# Mutating a nanobody against a Toprim domain-containing protein

The surface that the nanobody covers is largely helical and rich in glutamate, with a few hydrophobic side chains among the charges and a short loop at one edge. It belongs to a Toprim domain-containing protein from Candidatus Pacearchaeota, and the sequence used may be only one domain of that protein.

Target sequence: MNEKLLKEMDNAKGYLIIVEGKKDKWALEQLGFRNIFVIHETGKSLGEKIEQIQQICSKKDKACILTDFDKKGKQMYLLLKSKLNESGVRMYNTLRNSLLKERISHIEGLYKYMEKQEEKNETRRNNS

Starting nanobody: QVQLQESGGGSVQAGGSLKLSCAASGRTFSIIAMGWFRQAPGQDREFVATIRYGGKTYYADSVKGRFTISRDNAKNTGYLQMNSLKPEDTAVYYCAASRRLLLRRVSDADYWGQGTQVTVSS

Predicted complex (target, then binder):
């Protein structure tokens, strides 16, 4: 198992995690993330959502933006980063950068990706 | 770090039931999998059951249908309901936890409880 990635995930669990949709939230919850804000939830404007994030983070938390790594997800990341920076929200980027290096394209698939990686590591330990 | 404390062990007649609890404290947000292992005298510690944060469960074949693992994530507590107990279930039961999804082998566990004795008399 990638010990660096595990440490970065543990660090991020103390922060507000921002995702696109409910399937992303579900995937992260399986990995023990508990403080998750879903951008595409109905009933509020983007401006209202930025204000909610600002109030959460102005107390003690940083924000970790985990939108998908496709073209649309990267555009959402840049928009959110810009708006949150304007609002004074501090960012934790380390986990997002490490997930990009692992060539993960969609956050909703992260749980199955991690499950597969851990199964590969178990097989290697059994054979060595 | 993380501390695990088991409770609920004891003695029971064959066919009886017991419910074990495992309270986690400390940096509990790092725990993804919780589980139970057991060790009878003179035997290796063996896997019993595991449950992930999201509720997915796995059981050893010897306990399927008789034991049910559950967890209350708000309380950071895991449970093992043991029904239809047999003398061969007699062992020290250990709570285990992992920062990873897999918790099926002793080497998968990052944290251990001190164990609680379960004795099933015939």
């Amino acid at each position: 198992m990638n010990e660096k990635l595990l440490k970065e995930m543990d660090n991020a669990k103390g922060y507000l995690i921002i995702v696109e949709g409910k399937k992303d939230k579900w995937a992260l919850e399986q990995l023990g993330f508990r403080n998750i804000f879903v951008i595409h939830e109905t009933g509020k404007s983007l401006g209202e959502k930025i204000e909610q994030i600002q109030q959460i983070c102005s107390k003690k938390d940083k924000a970790c933006i985990l939108t998908d790594f496709d073209k649309k997800g990267k555009q959402m990341y840049l928009l959110l980063k810009s708006k949150l920076n304007e609002s004074g929200v501090r960012m934790y980027n380390t986990l997002r950068n490490s997930l990009l290096k692992e060539r993960i394209s969609h956050i909703e698939g992260l749980y199955k990706y991690m499950e597969k990686q851990e199964e590969k590591n178990e097989t290697r330990r059994n054979n060595s | 770090q993380v501390q695990l404390q088991e409770s609920g062990g004891g003695s029971v007649q064959a066919g009886g039931s017991l419910k074990l609890s495992c309270a986690a404290s400390g940096r509990t947000f790092s725990i993804i999998a919780m589980g139970w292992f057991r060790q009878a005298p003179g035997q290796d510690r063996e896997f019993v059951a595991t449950i992930r944060y999201g509720g997915k469960t796995y059981y050893a074949d010897s306990v399927k249908g008789r034991f049910t693992i559950s967890r209350d994530n708000a309380k950071n507590t895991g449970y093992l309901q043991m029904n239809s107990l047999k003398p061969e279930d007699t062992a020290v039961y250990y709570c285990a936890a992992s920062r990873r999804l897999l918790l099926r082998r002793v080497s998968d566990a990052d944290y251990w409880g001190q164990g609680t004795q379960v004795t099933v008399s015939s």

Residues are numbered sequentially along each chain, not by an antibody scheme. Every structure and every verdict on binding here is computed, and none has been measured.

In the starting model, the binder's CDR1 rests against target Lys13 and Leu31, while CDR2 reaches from target Glu29 and Arg34 across to Tyr111 and Glu115. CDR3 runs from the target's amino terminus along the helical stretch between Tyr111 and Asn126.

## Round 1: S30Y/G54T/L102I

S30Y/G54T/L102I leaves predicted binding essentially unchanged, and the starting design is kept. Binder Tyr30 and Thr54 lie against target Asp10 and Gln30, which their smaller predecessors only grazed. Ile102 retains the leucine's contacts with target Glu118 and Glu122 and adds Glu119, while binder Arg99 switches its salt bridge from Glu3 to Asp10. The extra contact brings no evident net benefit.

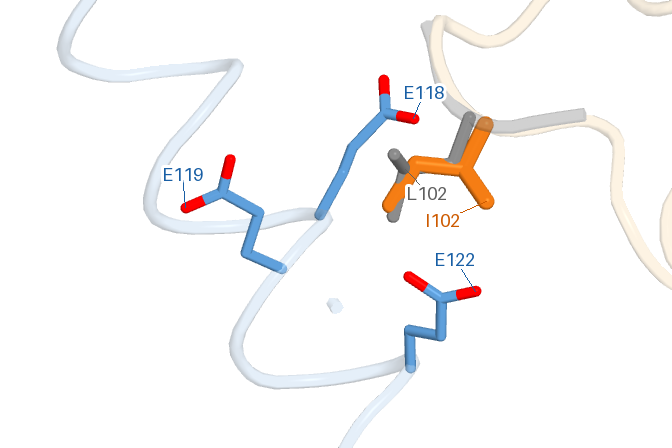
L102I beside target Glu118, Glu119 and Glu122, with the old side chain gray, the new one orange and target residues blue. These views use one predicted model apiece and draw its polar contacts as dashes; the description keeps to bonds found in a majority of the models.

## Round 2: L102T

L102T comes out ahead in the prediction and becomes the best design so far. In CDR3, Leu102 lay against target Glu118 and Glu122 and hydrogen-bonded to Glu118 through its backbone. Threonine stays against Glu122 and also hydrogen-bonds to Glu118. Its hydroxyl may be a better neighbor for these carboxylates than the leucine side chain was.

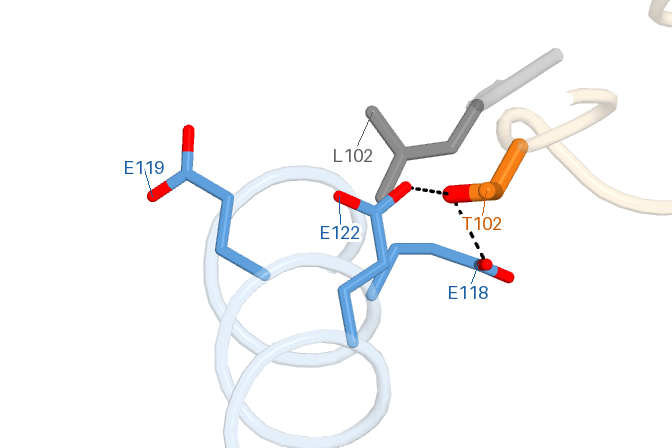
L102T with target Glu118, Glu119 and Glu122.

## Round 3: T102K

T102K is predicted to be harmless but no improvement, so threonine stays. The lysine makes a backbone hydrogen bond to target Glu118 and forms a salt bridge with Glu122, where threonine simply made contact. Meanwhile binder Lys56 loses its salt bridge with Glu115, and the gain and loss may cancel.

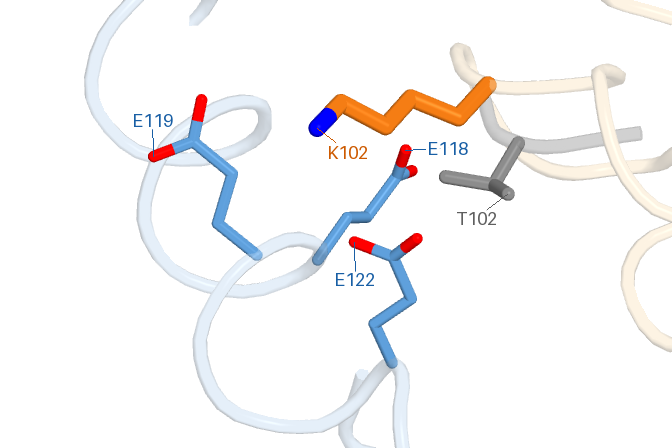
T102K with target Glu118, Glu119 and Glu122.

## Round 4: S30G/Y53N/K56R

With S30G/Y53N/K56R, predicted affinity holds about level, and the mutations are not adopted. Gly30 gives up the serine's hydrogen bond to target Asp10, although binder Arg100 now pairs with that aspartate. Asn53 leaves the tyrosine's contacts with target Glu29, Gly32 and Arg34 and hydrogen-bonds to the backbone of Gln30. Arg56 preserves the salt bridge to Glu115. Neither the serine nor the tyrosine appears indispensable.

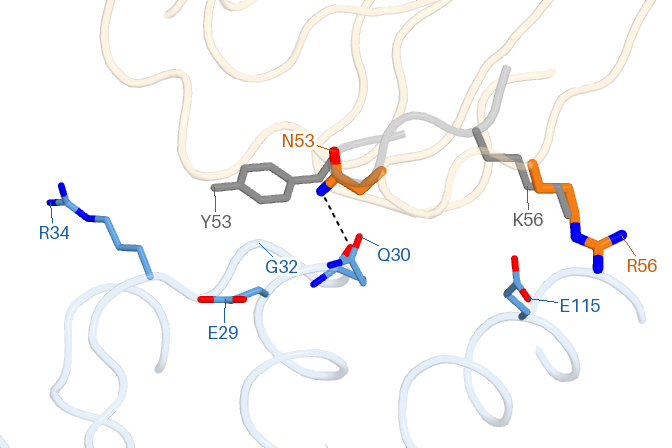
Y53N/K56R with target Glu29, Gln30, Gly32, Arg34 and Glu115.

## Round 5: R52F

R52F underperforms badly in silico and is discarded. In CDR2, Arg52 hydrogen-bonded to target Tyr111 and formed a salt bridge with Glu115. Phenylalanine can do neither, and the variant cannot be placed reliably on the target. A rigid, nonpolar ring probably fits poorly among these polar partners.

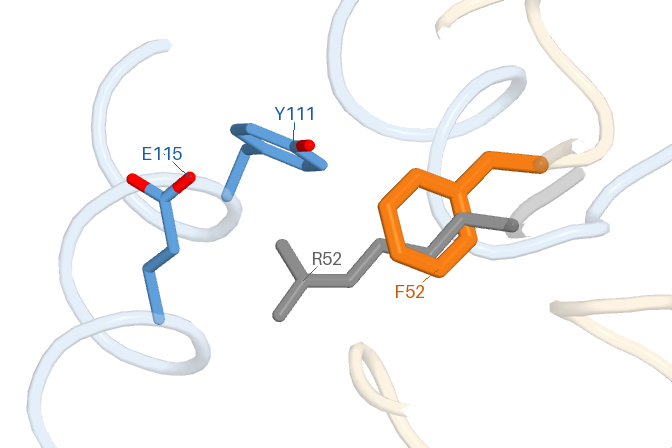
R52F with target Tyr111 and Glu115.

## Round 6: R27N/L101N

Predicted affinity falls sharply with R27N/L101N, which is set aside. Binder Arg27 had engaged target Asp10, and Leu101 had nestled among target Leu31, Tyr111, Met114, Glu115 and Glu118. The variant yields no trustworthy complex. A polar amide in that partly hydrophobic pocket is a plausible cause, but the lost arginine could also contribute.

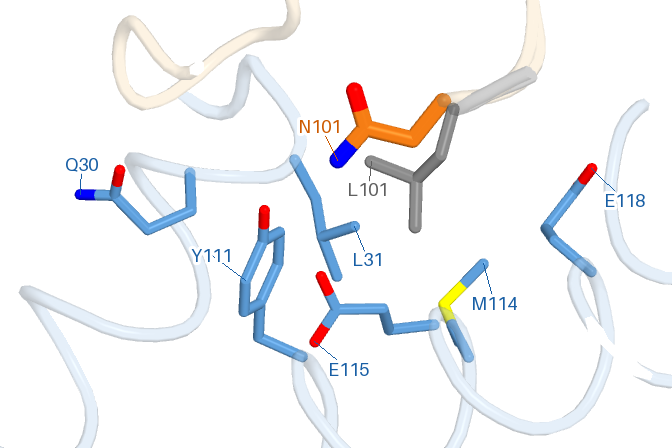
L101N, with the variant laid onto the earlier design's pose, among target Gln30, Leu31, Tyr111, Met114, Glu115 and Glu118.

## Round 7: R52Q/S107P

R52Q/S107P comes out about even in the prediction and is not carried forward. Gln52 keeps the hydrogen bond to target Tyr111 but loses the salt bridge to Glu115. Pro107 brushes target Arg125, where serine had no stable contact. Set beside the phenylalanine result, this suggests that a flexible polar side chain matters more at position 52 than the charge itself.

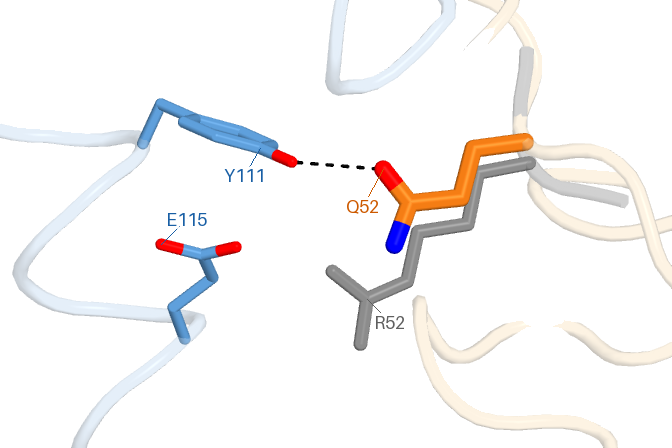
R52Q with target Tyr111 and Glu115.

## Round 8: S30A/I32V/T102V

Predicted binding is greatly improved by S30A/I32V/T102V, which becomes the best design so far. Ala30 abandons the serine's hold on target Asp10, and Val32 touches Leu31 as the isoleucine did. Val102, similar in shape to threonine, lies against target Glu118 and Glu122, with a backbone hydrogen bond to Glu118.

Elsewhere, binder Arg100 replaces Arg27 as the salt-bridge partner of Asp10, Arg99 releases Glu3, and CDR2 gains contacts with Gln30 and Glu115. The smaller side chains at 30 and 32 may let the loops settle differently, but no single mutation can be credited.

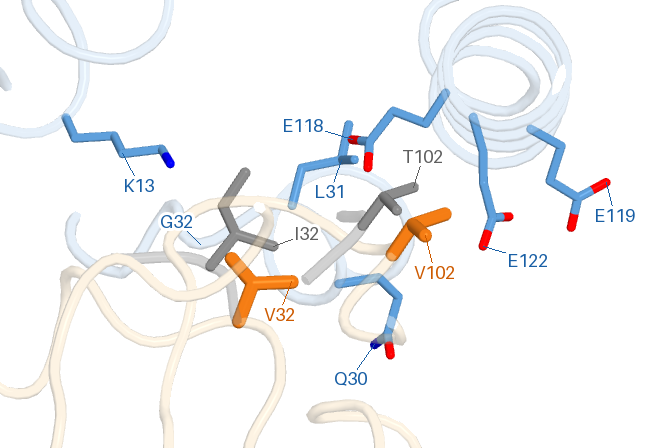
T102V/I32V with target Lys13, Gln30, Leu31, Gly32, Glu118, Glu119 and Glu122.

## Round 9: Y53P/G54R

Y53P/G54R comes out far ahead in the prediction and takes over as the best design so far. Tyr53 lay against target Glu29 and Arg34, whereas Pro53 sits against Gln30 and Tyr111. Gly54 offered only a backbone hydrogen bond to Gln30; Arg54 lies along both Gln30 and Tyr111 and hydrogen-bonds to each.

Binder Arg52 loses its hydrogen bond to Tyr111 but reaches target Glu119, and Lys56 moves from Glu115 to Glu119. Proline may stiffen the loop while arginine adds reach and positive charge, although their shares are not separated here.

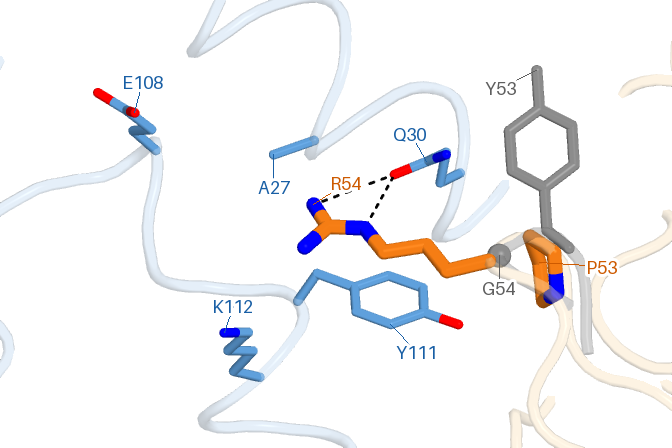
G54R/Y53P, with the old binder laid onto the new pose, near target Ala27, Gln30, Glu108, Tyr111 and Lys112.

## Round 10: P53Y/R54G/V102L

P53Y/R54G/V102L falls far behind in the prediction and is rejected. With their starting residues restored, positions 53 and 54 lose hold of target Tyr111, and binder Arg52 loses Glu119. Leu102 lacks the valine's backbone hydrogen bond to Glu118 and its contact with Glu119. Undoing the CDR2 pair could account for the drop, so the leucine's part is uncertain.

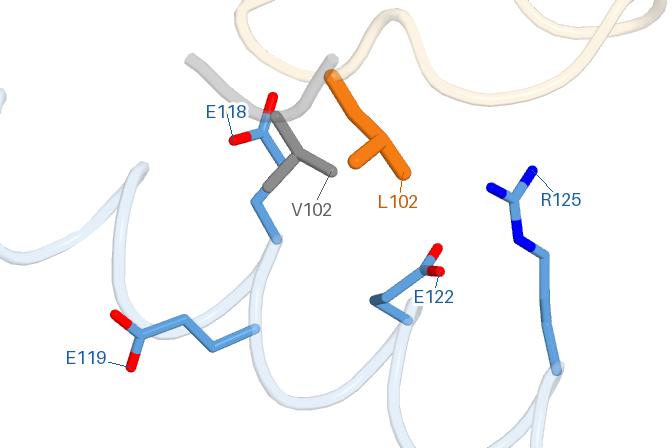
V102L with target Glu118, Glu119, Glu122 and Arg125.

## Round 11: R54L/L101M

R54L/L101M is predicted to be very harmful and is not kept. Leu54 still touches target Gln30 and Tyr111, and also Trp26, but the arginine's hydrogen bonds are gone. Met101 occupies the leucine's pocket without contacting target Met114. Lost polar bonding, a looser fit in the pocket, or both may be responsible.

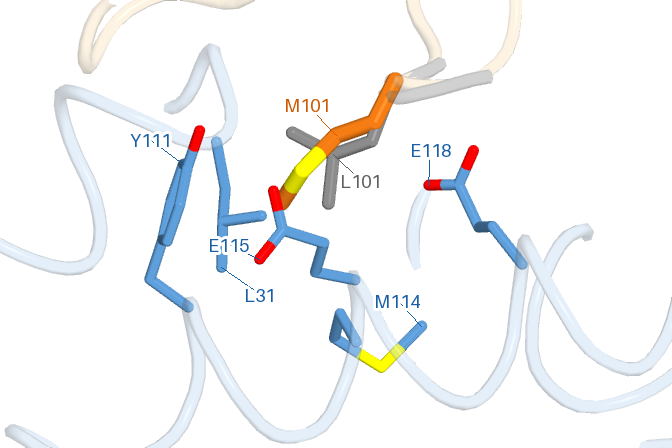
L101M with target Leu31, Tyr111, Met114, Glu115 and Glu118.

## Round 12: L101I

Predicted binding is about unchanged by L101I, and leucine remains. Isoleucine touches the same target residues, including Met114, and keeps the backbone hydrogen bond to Glu118. Binder Arg54 loses its backbone hydrogen bond to Tyr111 at no apparent cost. The pocket seems to accept either branched aliphatic isomer.

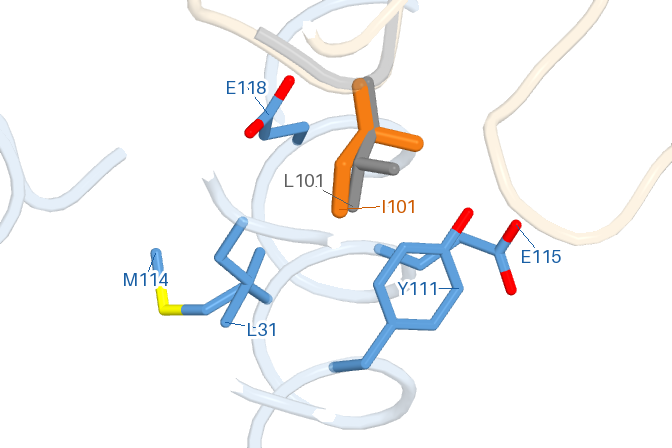
L101I with target Leu31, Tyr111, Met114, Glu115 and Glu118.

## Round 13: K56L/L101F

K56L/L101F underperforms in silico, leaving the best design so far in place. Leu56 forfeits the lysine's salt bridge to target Glu119 and only skims Glu115. Phe101 retains the leucine's contacts, but binder Val102 and Arg104 lose close contact with Glu119 and Glu122, respectively. The ring may nudge CDR3 outward, though the missing charge is an equally plausible cause.

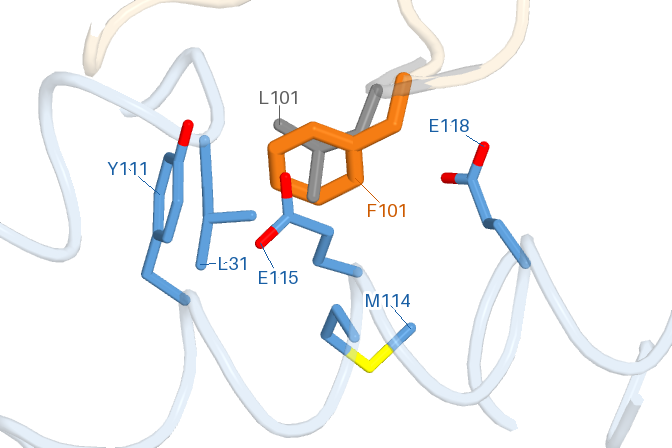
L101F with target Leu31, Tyr111, Met114, Glu115 and Glu118.

## Round 14: R54D/R105L/D108G

Predicted binding is severely reduced by R54D/R105L/D108G, and the variant is dropped. It replaces the binder arginine that held target Gln30 and Tyr111, the one that hydrogen-bonded to Arg125 and Asn126, and the aspartate that paired with Arg125. No dependable binding geometry emerges. The shift toward negative charge probably suits this acidic surface poorly, but the mutations cannot be weighed separately.

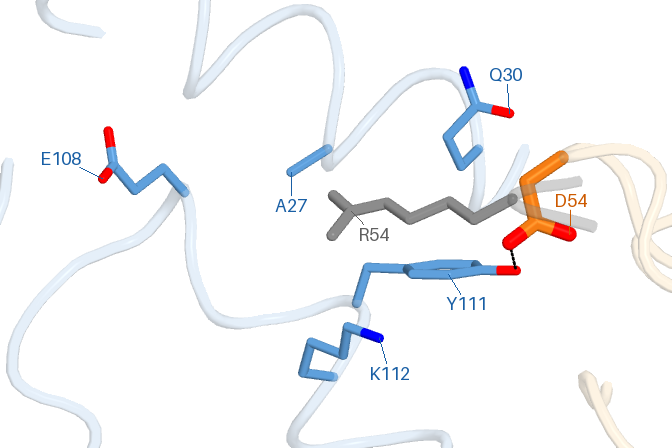
R54D with target Ala27, Gln30, Glu108, Tyr111 and Lys112.

## Round 15: R54E

R54E alone makes predicted affinity fall steeply, so arginine is retained. Glutamate still lies against target Gln30 and Tyr111 and hydrogen-bonds to both, although binder Pro53 slips off Tyr111. Such similar contacts hardly explain so large a loss. Charge is the likelier reason, since a carboxylate now approaches a glutamate-rich face, an inference consistent with the poor showing of the Asp54 and Leu54 variants.

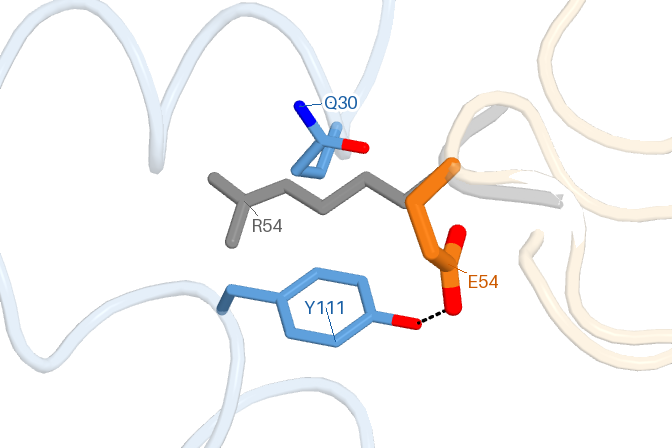
R54E, with the old binder laid onto the new pose, beside target Gln30 and Tyr111.

## Round 16: F29W/D108G

F29W/D108G comes out behind in the prediction and is not adopted. Trp29 rests on target Arg34 as the phenylalanine did, while Gly108 loses the aspartate's salt bridge to Arg125. Binder Arg104 and Arg105 gain salt bridges to Glu119 and Glu122, but Arg54 lets go of Gln30. The loss may arise directly at position 108 or from this wider rearrangement.

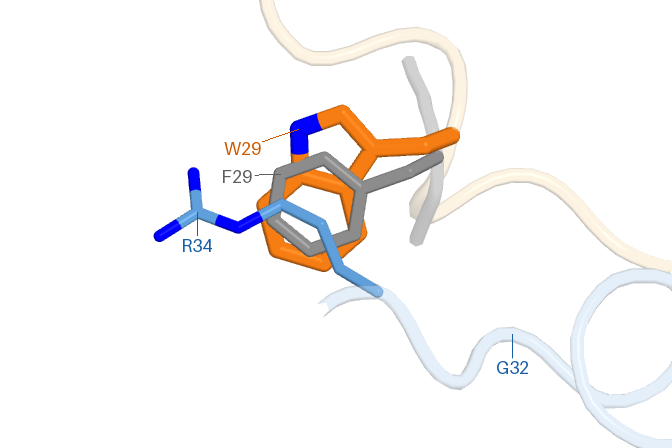
F29W with target Gly32 and Arg34.

## What the predictions favor

The best design overall is that of round 9. It differs from the start by S30A/I32V/Y53P/G54R/L102V and far outperforms it in silico, with a confidently modelled interface.

Final nanobody: QVQLQESGGGSVQAGGSLKLSCAASGRTFAIVAMGWFRQAPGQDREFVATIRPRGKTYYADSVKGRFTISRDNAKNTGYLQMNSLKPEDTAVYYCAASRRLVLRRVSDADYWGQGTQVTVSS

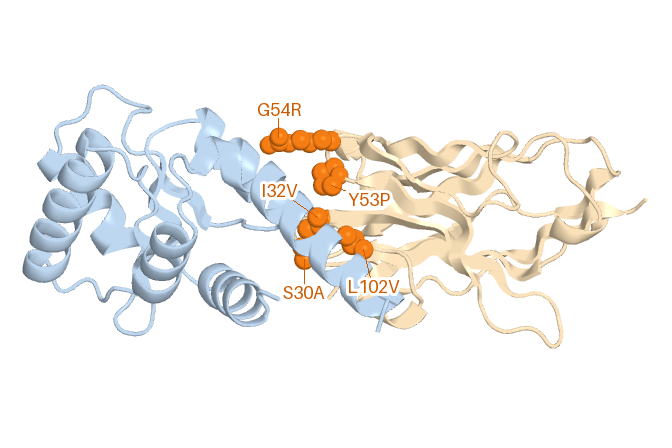
The final complex, with the target pale blue, the binder pale orange and side chains that differ from the start as orange spheres.

The predictions favor a hydrophobic anchor flanked by positive charge. At binder position 101, leucine or isoleucine fills the pocket formed by target Leu31, Tyr111, Met114, Glu115 and Glu118. Variants with asparagine, methionine or phenylalanine there do worse, though each carries a second mutation. Position 102 is more tolerant: valine serves in the final design, and threonine and lysine both compare well with leucine.

In CDR2, the favored arrangement is Pro53 with Arg54 against target Gln30 and Tyr111, supported by a flexible polar residue at 52 and probably a basic one at 56, facing Glu115 and Glu119. Small residues at 30 and 32 accompany a large predicted gain. In CDR3, binder Arg99, Arg100 and Arg104 meet target Asp10 and Glu122, while Arg105 and Asp108 hold the region around Arg125, although none of these is tested alone.

The clearest things to avoid are an acidic residue at 54 and phenylalanine at 52. More tentatively, the predictions disfavor a polar residue at 101 and the removal of charged side chains that pair with the target.